The target is a DUF4286 family protein from a Deltaproteobacteria bacterium.

Target sequence: MGDAPTTPTTERGLMLVFSNSTDPGRIAEFNRWYDEIHLREVLQVPGVVGATRYELDEDQMMPGDDGFGRRFLAIYEIEAEDLGRVRDVLRSTSGERSHSDLLELDPLPAMAIFRQLGPRMDP

Starting minibinder: ERRFEDATGIQKKAVILIIERIREKMGETYTLEDVKFLELRPDYIVVRVGDYVWLVDGNEVYLLVDLKGPENLNFTVD

All structures here are computer models, and every effect on binding is predicted from them rather than measured.

Trial 1 puts Asp57His + Leu67Tyr into the binder, and the result ranks lower than the starting design, which remains the current lead. Asp57, on the third strand, forms a salt bridge with the target's Arg91, while Leu67, in a loop, rests against the target's His99. The variant cannot be placed reliably, so lost charge pairing and added bulk are both possible causes.

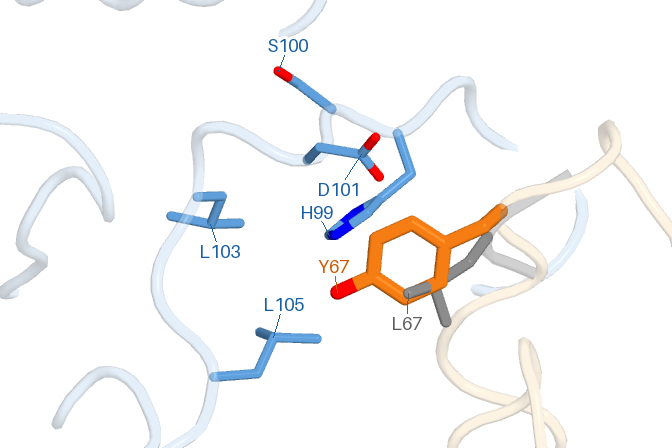
Leu67Tyr near the target's His99, Asp101 and Leu105, with the old side chain in gray, the new one in orange and target residues in blue. Here and below, any dashes link polar atoms that lie close in one sampled model; the discussion ignores those that don't recur across predictions.

In trial 2, Tyr62Asp + Leu64Thr is predicted to impair binding severely. Both positions lie on the binder's fourth strand, where Tyr62 leans on the target's Arg91 and Ser92, and the Leu64 backbone hydrogen bonds to the target's Ser94 and Gly95. No dependable pose emerges. Aspartate could in principle pair with arginine, but it lacks the ring's broad packing surface.

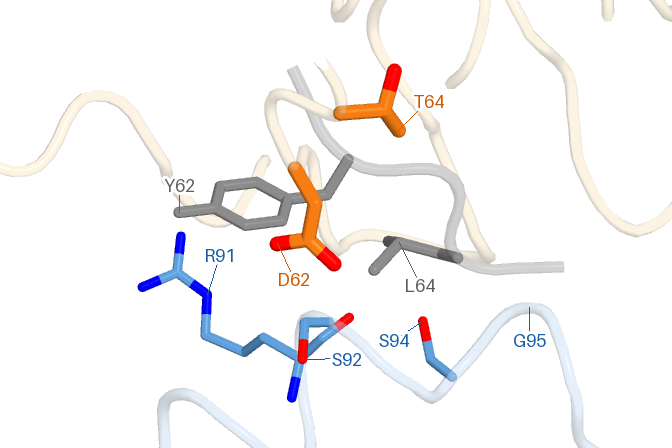
Tyr62Asp + Leu64Thr beside the target's Arg91, Ser92, Ser94 and Gly95.

Trial 3, Leu55Glu + Glu71Lys, outperforms the start in silico and becomes the current lead. On the third strand, Glu55 keeps leucine's packing against the target's Arg91 and adds a salt bridge. Loop residue 71, previously without a stable contact, now makes backbone hydrogen bonds to the target's Gly95 and Glu96. The binder's Pro70 and Asn72 also engage Glu96, while its Leu64 lets go of Gly95. This trial alone cannot say which mutation helps.

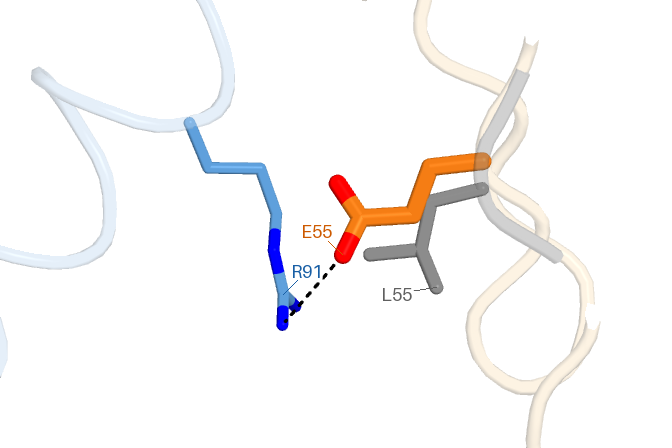
Leu55Glu next to the target's Arg91.

With Glu55His + Leu63Gln, trial 4 ranks far lower than the current lead. Histidine cannot supply glutamate's negative charge to the target's Arg91, and glutamine puts a polar group where Leu63, on the fourth strand, covers the target's Gly95. The modelled complex is too uncertain to show which matters more.

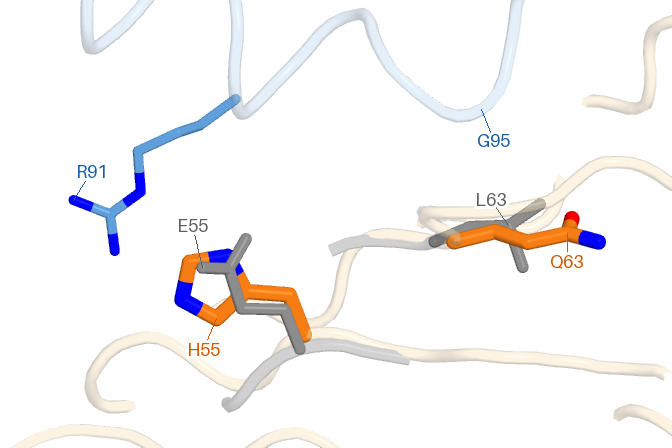
Glu55His + Leu63Gln with the target's Arg91 and Gly95.

Trial 5 tests Leu63Ala + Pro70His, which leaves predicted binding about the same and is not kept. Ala63 retains the backbone hydrogen bond to the target's Gly95 but loses the packing. His70 only grazes the target's Glu96, where proline sat against Glu96 and Arg97. The binder's Lys71 also loses its backbone bonds, while its Arg2 gains a salt bridge to the target's Asp106, perhaps offsetting the losses.

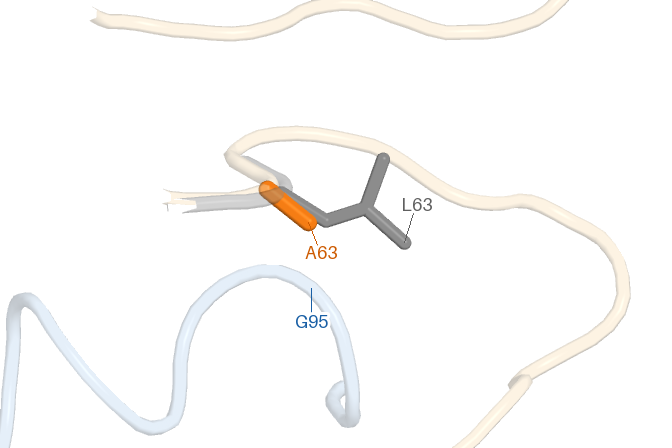
Leu63Ala beside the target's Gly95.

Leu38Tyr + Tyr62Gln, in trial 6, is predicted to diminish binding sharply. Leu38, on the first strand, lies against the target's Asp106 and Leu108. Tyrosine may be too large there, and position 62 again loses its ring, but without a trustworthy pose both explanations are inferences.

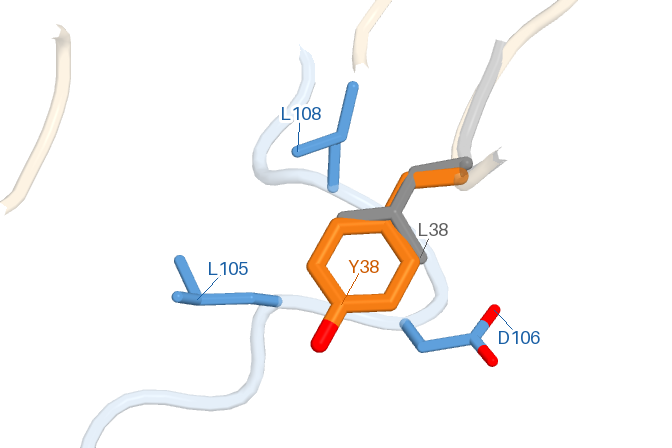
Leu38Tyr near the target's Leu105, Asp106 and Leu108.

Trial 7, Val65Met + Leu67Ile, underperforms in silico. Met65, on the fourth strand, touches the target's His99 and Leu105 just as valine does, and Ile67 still meets His99. Elsewhere, the binder's Pro70 leaves the target's Arg97 and its Arg2 pairs with the target's Asp106. The contacts do not clearly explain the drop, though side-chain shape may matter.

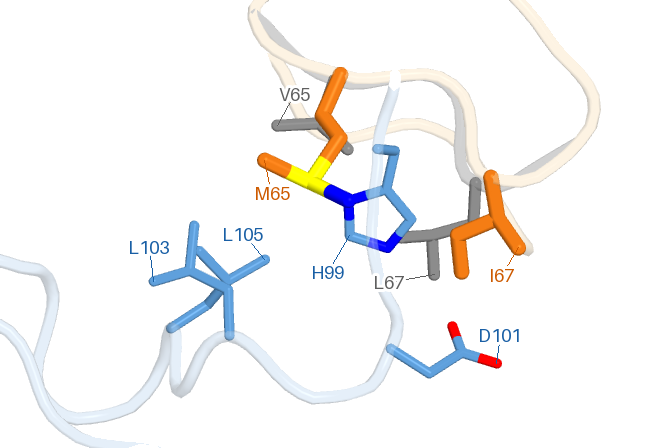
Val65Met + Leu67Ile around the target's His99, Asp101, Leu103 and Leu105.

In trial 8, Glu55Arg alone ranks much lower, and the binder has no credible placement. The mutation replaces a salt bridge partner of the target's Arg91 with another long, positive side chain, so repulsion is a likely cause.

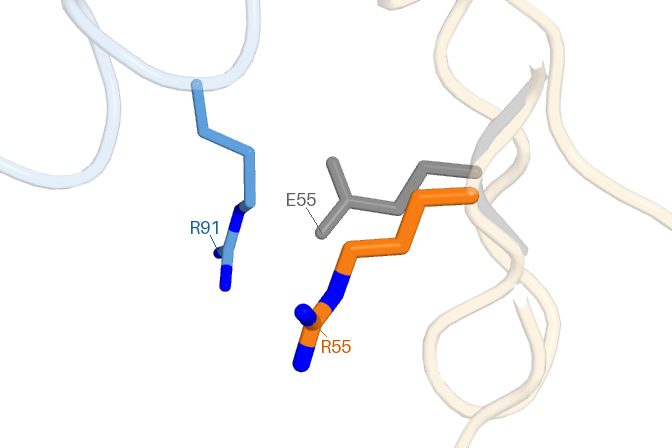
Glu55Arg next to the target's Arg91.

Trial 9 restores the original residue with Glu55Leu, which is predicted to improve binding and becomes the current lead. The salt bridge to the target's Arg91 disappears, while the packing stays. Leucine probably suits the nonpolar stem of arginine without the cost of stripping water from a charged group. Only Glu71Lys now differs from the start, so the gain in trial 3 traces to that mutation.

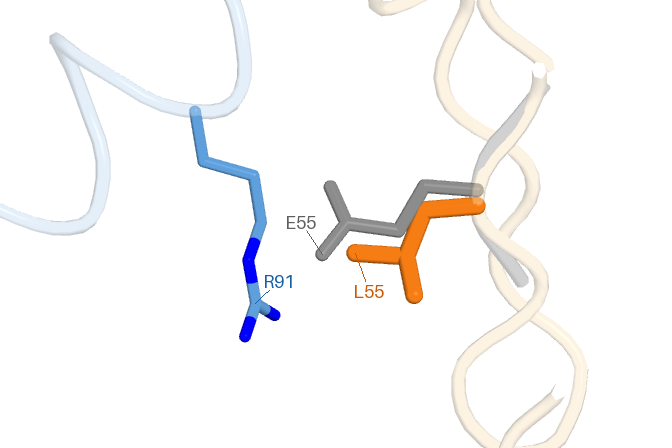
Glu55Leu alongside the target's Arg91.

Arg2Gln + Asn74Gln ranks lower in trial 10. In the current lead, Arg2 only brushes the target's Asp106, and loop residue Asn74 hydrogen bonds to the backbone of the target's Ser92. Neither glutamine holds a contact. The binder's Pro70 also loses its packing and its Lys71 loses the bond to the target's Gly95, suggesting that the loop becomes less well seated.

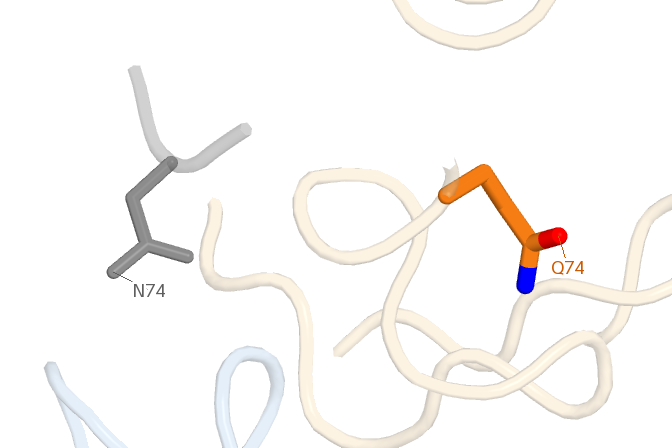
Asn74Gln, with the old binder laid onto the new pose and no target residue near enough to draw.

Trial 11 makes the single mutation Tyr62His, and it is predicted to impair binding greatly. Histidine still reaches the target's Ser92 but no longer covers Arg91, and new packing by the binder's Asp57 does not compensate. Tyrosine's larger ring seems to matter, plausibly by stacking against arginine. That also fits the outcomes of trials 2 and 6.

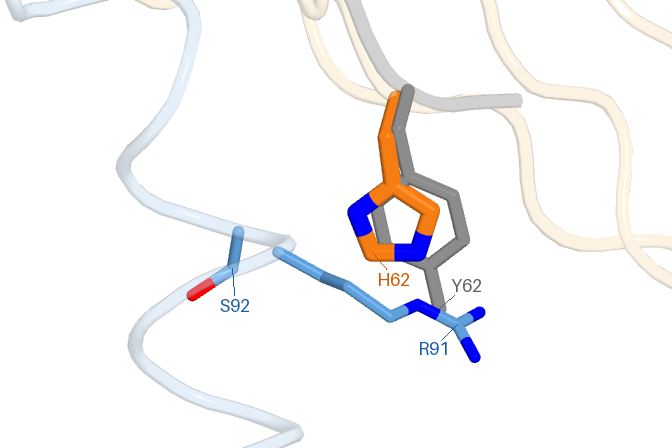
Tyr62His with the target's Arg91 and Ser92.

In trial 12, Asp66Ser + Lys71Thr is predicted to boost binding substantially, and both mutations are carried forward. Position 66, on the fourth strand, goes from skimming the target's His99 to skimming Gly95 as well. Thr71 keeps lysine's backbone bonds to the target's Gly95 and Glu96. The binder's Asn72 gains a hydrogen bond to the target's Ser92 backbone, while its Pro70 leaves Arg97. Small, neutral side chains may help the loop settle, but these modest shifts do not fully explain the gain or divide the credit.

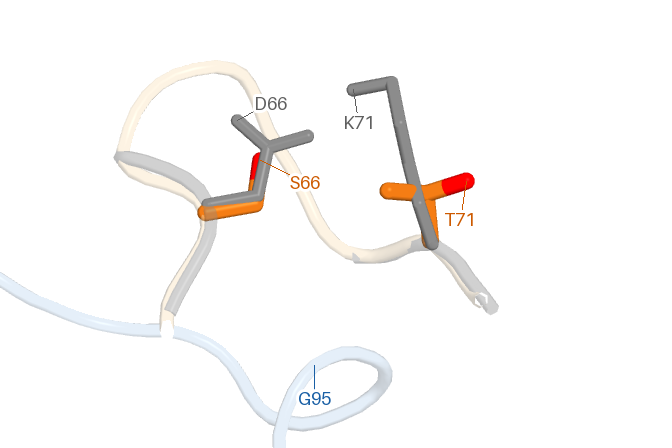
Asp66Ser + Lys71Thr near the target's Gly95.

Trial 13, Val46Tyr + Ser66Gln, underperforms the new lead by a wide margin in silico. On the second strand, Tyr46 meets the target's Leu108 as valine does, while Gln66 retains only a light touch on the target's His99. The binder's Tyr62 gains a hydrogen bond to Arg91, but its Leu67 loses contact with the target's Asp101. Both replacements are larger, so crowding is plausible.

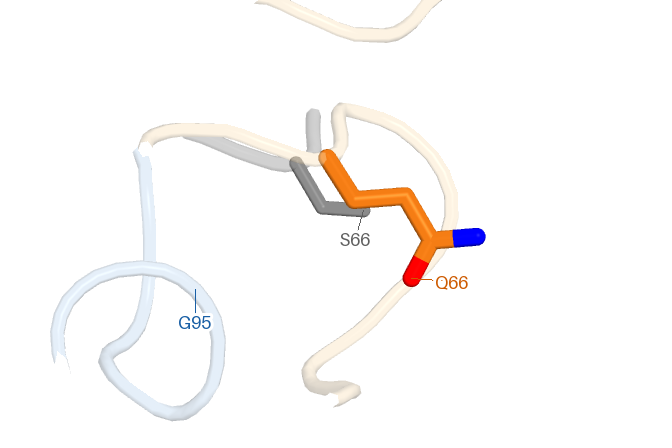
Ser66Gln beside the target's Gly95.

Pro70Lys, in trial 14, ranks about level with the current lead and is not adopted. Proline touches only the target's Glu96, whereas lysine also lies along Arg97 and Ser98 and forms a salt bridge with the target's Glu41. The cost of ordering a flexible side chain and loop may cancel those additions.

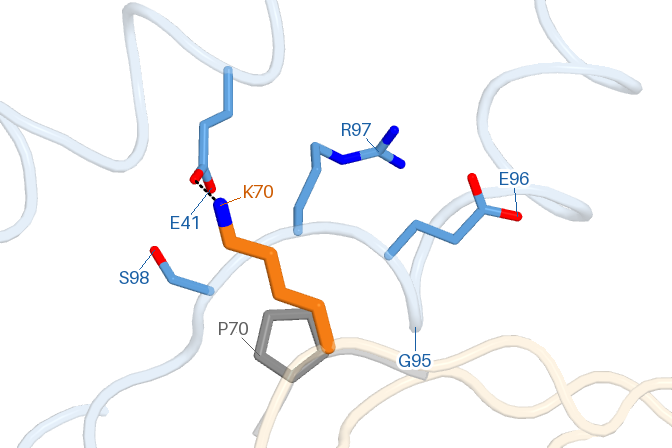
Pro70Lys among the target's Glu41, Gly95, Glu96, Arg97 and Ser98.

Trial 15 tests Leu38Ala, which is predicted to diminish binding. Alanine loses the target's Asp106 and scarcely reaches Leu108, suggesting that leucine's nonpolar bulk is useful here. The binder's Leu67 also slips off the target's Asp101, although its Pro70 regains Arg97.

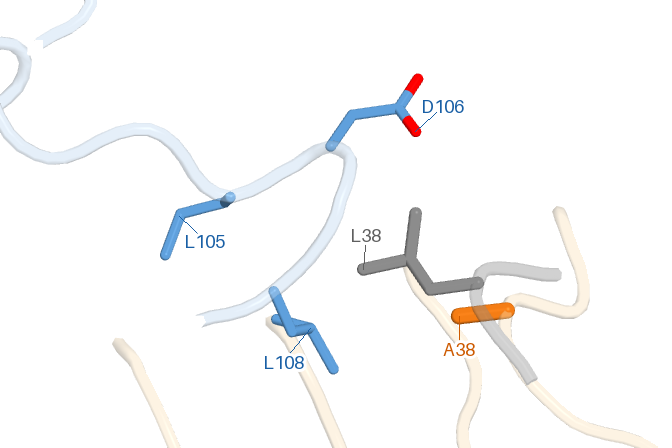
Leu38Ala facing the target's Leu105, Asp106 and Leu108.

In trial 16, Leu67Phe + Asn74Asp ranks lower. Phe67 keeps leucine's contacts with the target's His99 and Asp101 and adds Leu105. Asp74, however, loses the hydrogen bond to the target's Ser92 backbone, perhaps because a carboxylate cannot donate one as an amide can. Either mutation could be responsible.

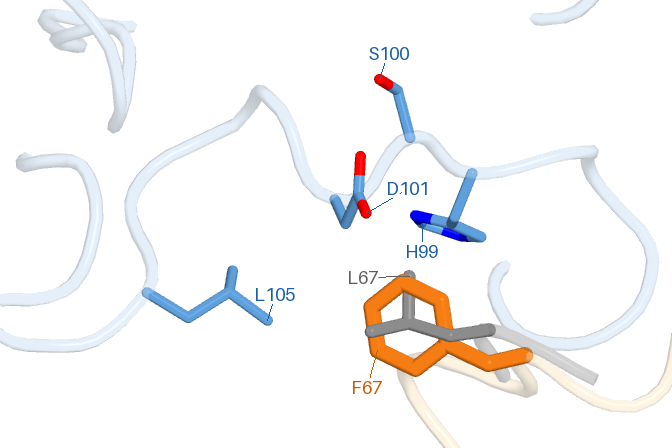
Leu67Phe near the target's His99, Ser100, Asp101 and Leu105.

The best design is the one from trial 12, which differs from the start by Asp66Ser + Glu71Thr. It ranks far higher than the start, and its interface is modelled with confidence.

Final sequence: ERRFEDATGIQKKAVILIIERIREKMGETYTLEDVKFLELRPDYIVVRVGDYVWLVDGNEVYLLVSLKGPTNLNFTVD

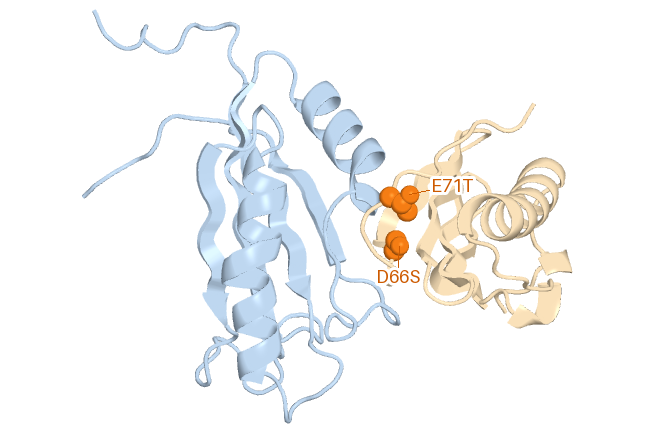
The final complex, with the target in pale blue, the binder in pale orange and side chains that differ from the start as orange spheres.

The predictions favor a binder that surrounds the target's Arg91 with tyrosine at 62 and leucine at 55, alongside the Asp57 salt bridge. Along the target's Ser92 to Glu96, they favor backbone hydrogen bonds from binder positions 63, 64 and 71, supported by asparagines at 72 and 74, with small, neutral residues at 66 and 71. Medium-sized aliphatic side chains complete the modelled interface, with Val65 and Leu67 against the target's His99, and Leu38 and Val46 against its Leu108. Position 70 appears tolerant.

The clearest things to avoid are arginine at 55, a smaller residue at 62 and alanine at 38. Bulkier residues at 38, 46 and 65 to 67 also fare poorly, though only paired mutations test them. Extra salt bridges, as at 55 and 70, do not by themselves improve predicted binding.